# Nanobody swaps against a bacterial ester cyclase

Target, a bacterial ester cyclase: MTLKTIATRWIEEIWRPGDLATFFELHAAQFADRSPSDRPADREAYRQSILDLYAAFPDFFTVIDDLVCDEAAGKAAIRWTATGTHQGAFMGIEPTGRVITFHGIEIIRVVEDRIVERWGEWDGLVIYAQLTSSDALR

Starting nanobody: EVQLVESGGRLVRTGGSLRLSCAASGSISSVDMYGWFRQAPGKEREVVALIDRRSGRTWHADFVKGRFTISRDNAKNTVYLQMNSLKPEDTAVYYCAAIGRFGSKIYWGQGTQVTVSS

Computed backbone of the complex, before any changes:
């Protein structure tokens, strides 16, 4: 598979509603989440974090805004937009029913058609403001 | 594994000023945002202000805009709330919070009491 194909499959099969059936096919056993986090970096902790997100936003749905591939490094950078309806506890906030917009960037590294590392960032302040205030950031 | 210790709460008169401090320690690199929350007697805890740890961008609740300012000193891992033009309605226990990445975890301090008298 091409690097572009793997990055696209990752967004479409993992970061859209579904049963995560291809999670273990797409992520290497030695996968590490390199994002700063209070969670373990291993594959199972990452899988659980995705399940937790879907518990809060069952309709979480991601589109690719931009995709940049470095074939020599085996890396793809993905700029994305996602939406979700707040239906479970998230960031210490009980369900509000609000539809919110997520934006972020991911960098993944791929070896032998499997993702071995991931770096991801999103704008937590914008999310939190959307969940807690009638005067969200405009 | 983030510990937060607030300080600076005390009795002040209406119109007065006060600066709260919150020292953070432990797994600081996992913190996405810091915040100040407050809880008045018989009320639910409410967000007062937030600051993004990395970028320094801030957000303030409407009821404190123009009066309160959140800031931080990353070298000291310390978050501040400058409170000006205090009103009796600002009387509450003020809590520092550290909000982890991916929205999964919030760490709370034990709170510091602010009392604003007439």
């Amino acid at each position: 598979m091409t690097l572009k194909t793997i990055a696209t499959r990752w967004i479409e099969e993992i970061w859209r509603p579904g049963d995560l059936a291809t999670f273990f096919e797409l992520h290497a056993a030695q996968f590490a989440d390199r994002s700063p986090s209070d969670r373990p970096a291993d594959r199972e902790a990452y899988r659980q974090s995705i399940l937790d997100l879907y518990a809060a936003f069952p309709d979480f749905f991601t589109v690719i805004d931009d995709l940049v591939c470095d074939e020599a490094a085996g890396k793809a950078a993905i700029r994305w937009t996602a939406t979700g309806t707040h239906q479970g506890a998230f960031m210490g906030i009980e369900p509000t029913g609000r539809v919110i917009t997520f934006h972020g960037i991911e960098i993944i590294r791929v070896v032998e058609d499997r993702i071995v590392e991931r770096w991801g960032e999103w704008d937590g302040l914008v999310i939190y403001a959307q969940l807690t205030s009638s005067d969200a950031l405009r | 594994e983030v510990q937060l210790v607030e300080s600076g709460g005390r009795l002040v008169r209406t119109g007065g000023s006060l600066r709260l401090s919150c020292a953070a320690s432990g797994s600081i690199s996992s913190v996405d945002m810091y915040g100040w929350f407050r809880q008045a007697p018989g009320k639910e805890r409410e967000v007062v202000a937030l600051i993004d740890r990395r970028s320094g961008r801030t957000w303030h609740a409407d009821f404190v805009k123009g009066r309160f300012t959140i800031s931080r000193d990353n070298a000291k891992n310390t978050v501040y709330l400058q409170m000006n033009s205090l009103k009796p309605e600002d009387t509450a226990v003020y809590y520092c919070a550290a909000i982890g990445r991916f929205g999964s975890k919030i760490y709370w301090g034990q709170g510091t009491q602010v009392t604003v008298s007439s």

The site spans a target helix (Gly124, Leu125, Tyr128, Ala129), the adjoining strand at Trp122, and loops at Pro36 to Arg39 and Met91 to Gly92. Numbering runs sequentially along each chain, with no antibody scheme. All structures and binding effects here are computed, not measured.

Each step swaps binder residues in the working design, meaning the best one so far. Their contact partners are always target residues.

## Step 1: Asp32Gly + Leu50His + Asp52Asn

In CDR1, Asp32 grazes the target's Trp122 and Gly124. In CDR2, Leu50 rests on Leu125 and Tyr128, and Asp52 lies near the like-charged Asp123.

The takeaway for these swaps is that predicted binding deteriorates. The variant cannot be placed reliably and is dropped. A polar histidine against the hydrophobic helix face may cost more than easing the charge repulsion gains.

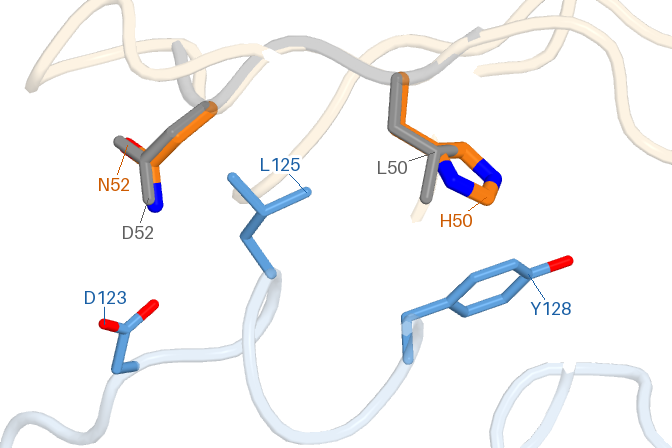
Leu50His and Asp52Asn overlaid on the earlier pose, with old side chains gray, new ones orange, and target Asp123, Leu125 and Tyr128 blue. Here and below, any dashes link polar atoms that lie close in one sampled model; the description keeps to bonds found in a majority of the models.

## Step 2: Arg57Val + Phe102Val

Arg57 in CDR2 forms a salt bridge with target Asp123 and leans on Leu125. Phe102 in CDR3 meets Arg118 and Trp122.

The predicted effect on binding, judged against the working design, is a reduction. No dependable pose emerges. Valine offers neither arginine's charge nor phenylalanine's reach, and either loss could matter.

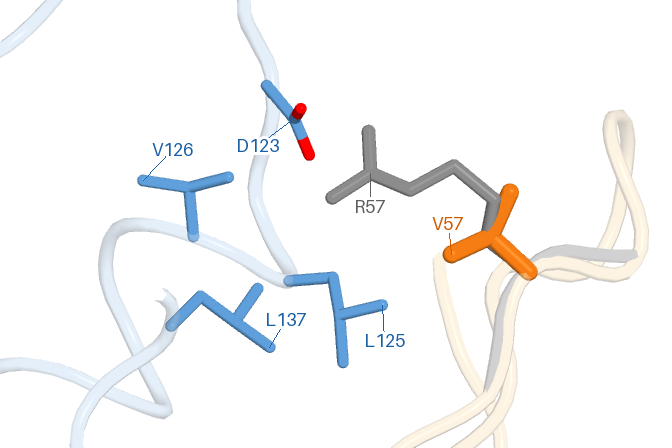
Arg57Val overlaid on the earlier pose, beside target Asp123, Leu125, Val126 and Leu137.

## Step 3: Met33Leu + Gly100Leu

Met33 in CDR1 lies against target Gly124, Leu125 and Tyr128, while Gly100 in CDR3 has no steady partner.

Built from the working design, this variant is predicted to be the stronger binder. Leu33 keeps the same helix contacts, and Leu100 reaches Asp38. Added contact surface and a less flexible CDR3 may both help. Both swaps carry forward.

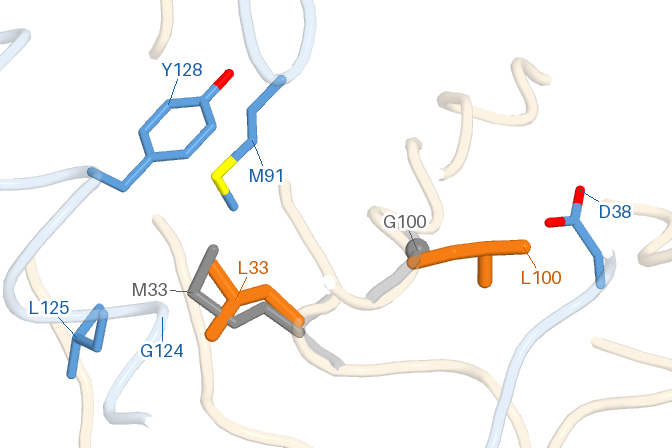
Met33Leu and Gly100Leu with target Asp38, Met91, Gly124, Leu125 and Tyr128.

## Step 4: Asp32Phe + Ile106Ser

Asp32 only brushes target Trp122 and Gly124. Ile106 in CDR3 sits on Met91 and Gly92.

With this pair, the binder may well bind more avidly, according to the prediction. Phe32 settles against Met91 and Gly124, while Ser106 keeps only a light touch on its loop. The pose shifts: binder Val47 gains Ser133, Leu50 gains Ala129 and Phe102 gains Ser37, while Leu33 leaves Gly124, Leu100 leaves Asp38 and Asp52 moves away from Asp123. An aromatic ring plausibly suits this nonpolar patch better than a carboxylate. Both swaps are kept.

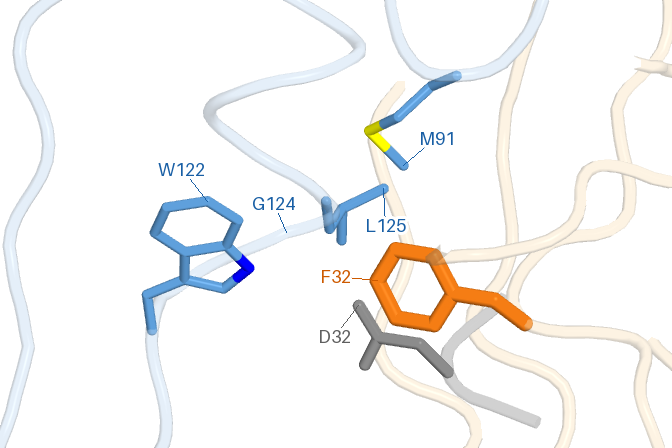
Asp32Phe with target Met91, Trp122, Gly124 and Leu125.

## Step 5: Leu33Phe + Lys105Phe

Leu33 nestles against target Leu125 and Tyr128, and Lys105 in CDR3 skims Gly92.

When these swaps go in, predicted affinity falls sharply. There is no trustworthy pose to inspect. A rigid ring may be too bulky where methionine and leucine both fit, though Lys105Phe could also be responsible.

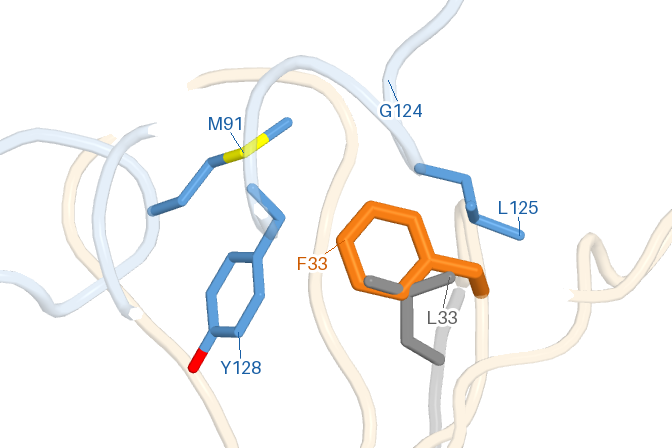
Leu33Phe with target Met91, Gly124, Leu125 and Tyr128.

## Step 6: Leu50Thr + Arg57Glu

Leu50 covers target Leu125, Tyr128 and Ala129. Arg57 pairs with Asp123 and touches Leu125.

The takeaway is that modelled binding deteriorates badly, leaving the pose uncertain. Threonine probably covers less of the helix, and glutamate would bring a negative charge toward Asp123.

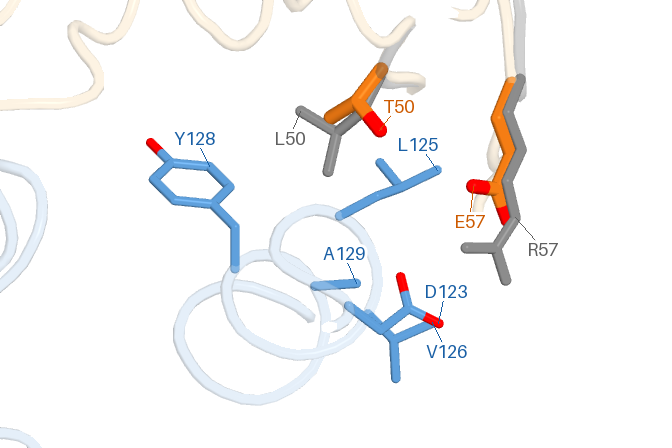
Arg57Glu and Leu50Thr overlaid on the earlier pose, near target Asp123, Leu125, Tyr128 and Ala129.

## Step 7: Arg101Thr + Ser106Gly

Arg101 in CDR3 makes a salt bridge with target Glu121, and Ser106 lightly touches Met91 and Gly92.

The computed effect on binding, relative to the working design, is a large reduction. Without a reliable pose, contacts cannot explain it. Threonine cannot form the salt bridge, but glycine loosening the loop is also a possible cause.

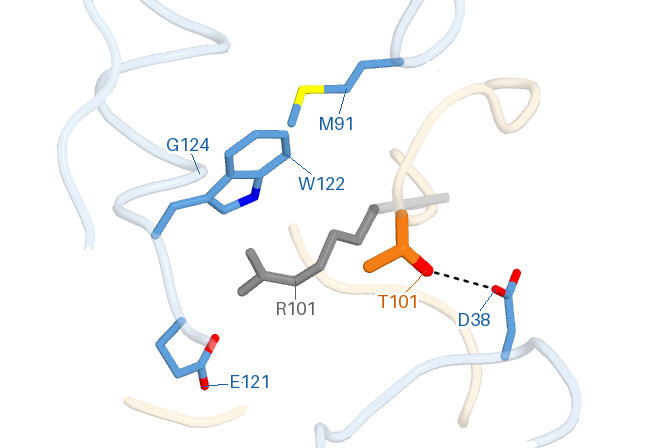
Arg101Thr with target Asp38, Met91, Glu121, Trp122 and Gly124.

## Step 8: Phe32Leu + Ser104Asp

Phe32 rests on target Met91 and Gly124. Ser104 in CDR3 shares a backbone-to-backbone hydrogen bond with Gly92.

This variant of the working design is predicted to be much the weaker binder, and its placement is unresolved. Aspartate may disturb the close approach to Gly92, and leucine may fill less space, but their effects cannot be separated here.

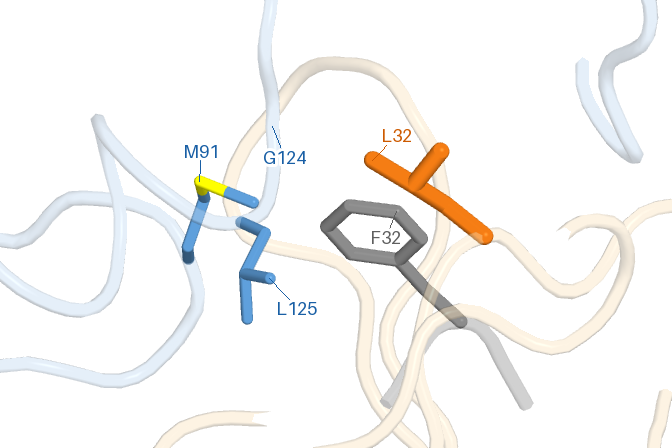
Phe32Leu with target Met91, Gly124 and Leu125.

## Step 9: Thr58Gln + Ile99Asp + Phe102Trp

Thr58 in CDR2 grazes target Leu125. In CDR3, Ile99 lies against Met91 and Tyr128, and Phe102 now meets Ser37 and Arg39.

With these three, the binder is expected to bind far less avidly. No clear pose is found. Burying a charge between methionine and tyrosine is a likely penalty, and the larger tryptophan may add to it.

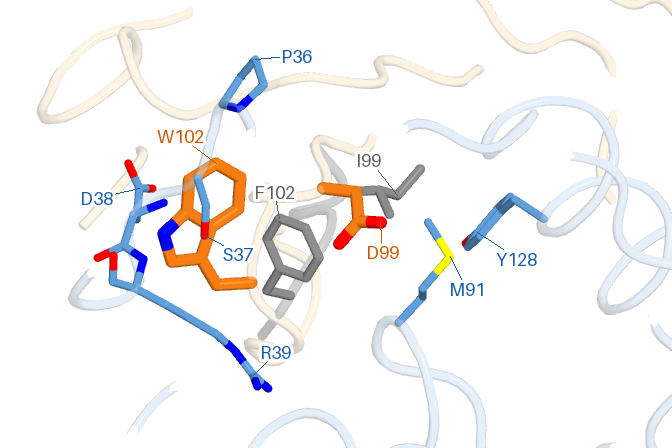
Phe102Trp and Ile99Asp overlaid on the earlier pose, with target Pro36 to Arg39, Met91 and Tyr128.

## Step 10: Ser30Arg + Trp59Met

Ser30 in CDR1 just reaches target Asp38. Trp59 in CDR2 spans Leu125, Ala129 and Ser133.

When this pair goes in, predicted affinity roughly holds. Arg30 adds a salt bridge and a backbone hydrogen bond to Asp38. Met59 keeps Leu125 and Ala129 but trades Ser133 for Leu137 and Arg138. Binder His60 and Asp62 gain backbone bonds to the target's tail, while Val47 moves from Thr132 and Ser133 to Leu137, and Leu50 loses Ala129. Gains and losses may cancel, and neither swap is kept.

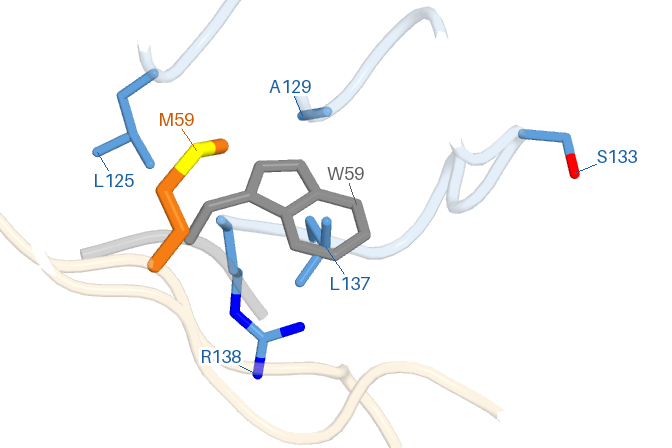
Trp59Met with target Leu125, Ala129, Ser133, Leu137 and Arg138.

## Step 11: Phe32Leu + Arg101Glu

Phe32 contacts target Met91 and Gly124, and Arg101 pairs with Glu121.

The takeaway here is that computed binding holds about steady. Leu32 retains only Gly124, Glu101 skims Pro36, Ser37, Arg39 and Trp122, and binder Phe102 moves from Ser37 and Arg39 to Phe90. The salt bridge thus seems dispensable, and Phe32Leu alone may not explain step 8. The working design stays as it is.

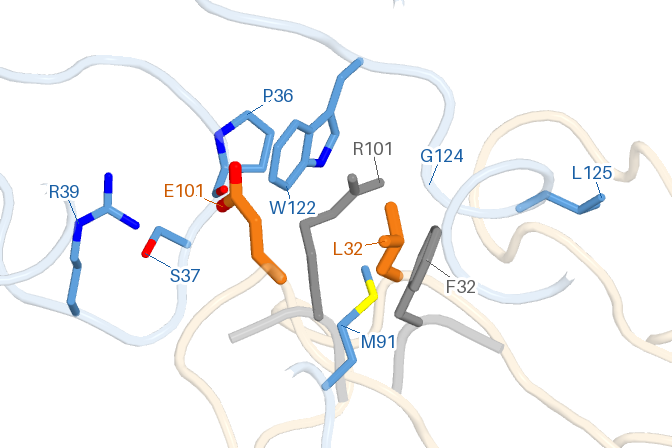
Arg101Glu and Phe32Leu with target Pro36, Ser37, Arg39, Met91, Trp122 and Gly124.

## Step 12: Arg101Val + Gly103Ala + Lys105Glu

Arg101 bridges to target Glu121. Nearby in CDR3, Gly103 brushes Met91 and Gly92, and Lys105 brushes Gly92.

The predicted effect on binding, judged against the working design, is a large improvement. Val101 fits against Ser37 and Trp122, and the backbones of Val101, Phe102 and Ala103 hydrogen-bond to Asp38. Binder Phe32 gains Trp122 and Leu100 regains Asp38, although Arg57 loses its salt bridge. Glu105 still only skims Gly92.

A compact valine and a less flexible alanine probably shape the loop so that its backbone amides face the Asp38 carboxylate. No swap is tested alone, and all three carry forward.

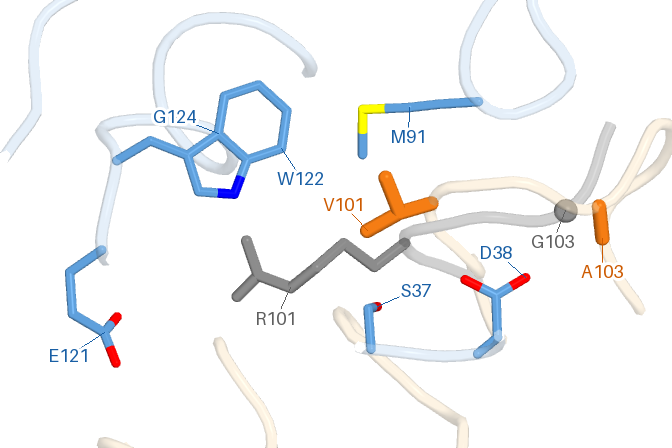
Arg101Val and Gly103Ala with target Ser37, Asp38, Met91, Glu121 and Trp122.

## Step 13: Phe32Leu + Ala103Gly + Ser106Ala

Phe32 now touches target Met91, Trp122 and Gly124. Ala103 bonds to Asp38, and Ser106 grazes Met91, Gly92 and Tyr128.

Built from the new working design, this variant is modelled as a far weaker binder. Leu32 keeps only Gly124, Gly103 loses the Asp38 bond, and Ala106 skims Gly92. Binder Leu100 and Val101 also release Asp38, and the return of the Arg57 salt bridge does not compensate. Glycine's flexibility, the missing ring or both may undo the loop's fit.

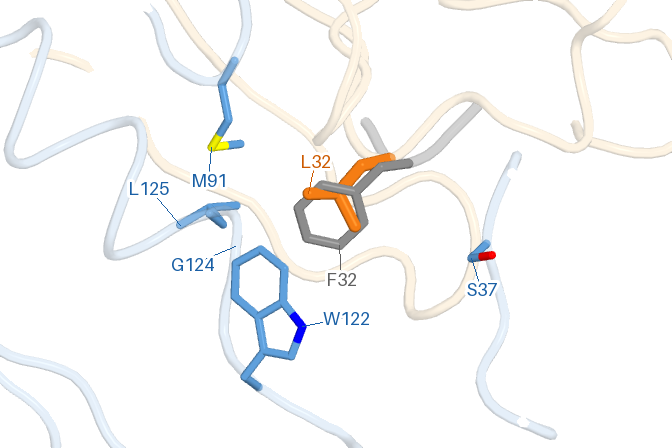
Phe32Leu with target Ser37, Met91, Trp122, Gly124 and Leu125.

## Step 14: Val101Met + Phe102Tyr

Val101 sits against target Ser37 and Trp122, and Phe102 against Ser37, Asp38, Arg39 and Ser49. Both bond to Asp38 through their backbones.

With these swaps, the binder is predicted to bind much less avidly. Met101 retains only Trp122 and Tyr102 only Arg39, and the loop's backbone bonds to Asp38 disappear. The fit may be too close for a longer side chain or an added hydroxyl.

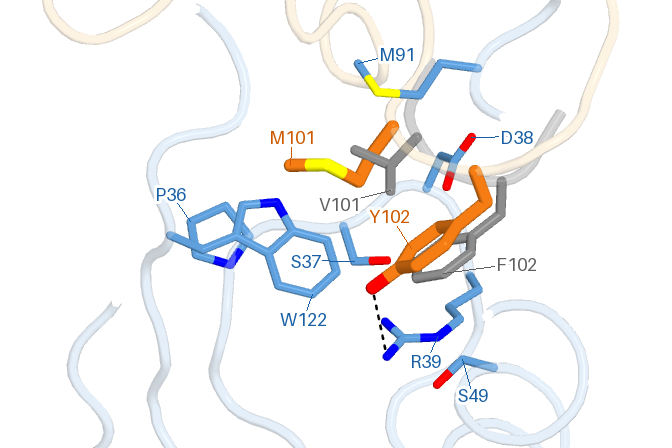
Phe102Tyr and Val101Met with target Pro36 to Arg39, Ser49, Met91 and Trp122.

## Step 15: Arg57Asn + Phe102Val

Arg57 leans on target Leu125. Phe102 covers Ser37 to Arg39 and Ser49, with its backbone bonded to Asp38.

When these go in, expected affinity falls steeply, and no pose is dependable. Both replacements are shorter and probably leave surface uncovered. As in step 2, the two positions change together, so neither can be singled out.

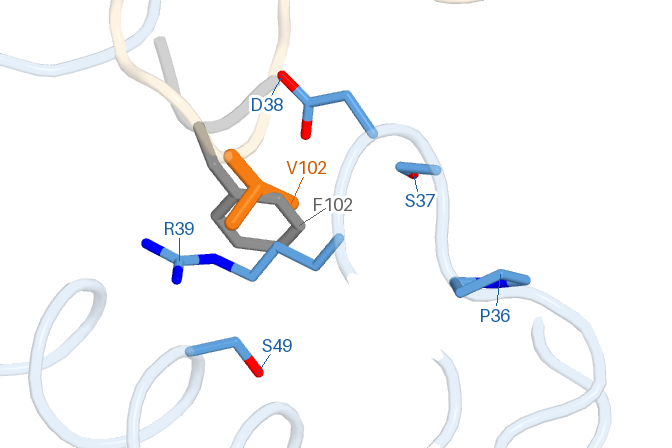
Phe102Val with target Pro36 to Arg39 and Ser49.

## The resulting design

The best design overall comes from step 12 and is predicted to bind far better than the start, with a confidently modelled interface. It carries Asp32Phe + Met33Leu + Gly100Leu + Arg101Val + Gly103Ala + Lys105Glu + Ile106Ser.

Final sequence: EVQLVESGGRLVRTGGSLRLSCAASGSISSVFLYGWFRQAPGKEREVVALIDRRSGRTWHADFVKGRFTISRDNAKNTVYLQMNSLKPEDTAVYYCAAILVFASESYWGQGTQVTVSS

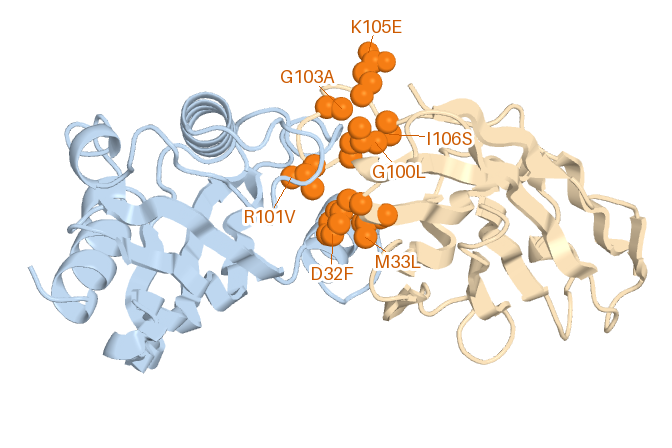
The final complex, with the target pale blue, the binder pale orange and side chains that differ from the start as orange spheres.

## What this target wants

The predictions favor hydrophobic cover over the target helix around Leu125, Tyr128 and Ala129, supplied by binder Leu33, Phe37, Leu50, Trp59 and Ile99, with the long Arg57 side chain alongside. They also favor an aromatic ring at binder position 32, against target Met91, Trp122 and Gly124.

In CDR3, they favor a backbone that hydrogen-bonds to target Asp38, supported by leucine at 100, compact valine at 101, phenylalanine at 102 and alanine at 103. This fit appears to matter more than salt bridges. Binder positions 105 and 106 make little direct contact.

Because swaps come in groups, the cautions are inferences. The predictions disfavor polar or charged residues at binder positions 50 and 99, a bulky ring at 33, and short or acidic residues at 57. They also argue against resizing Phe102 and, once the loop engages Asp38, against lengthening Val101 or returning Ala103 to glycine.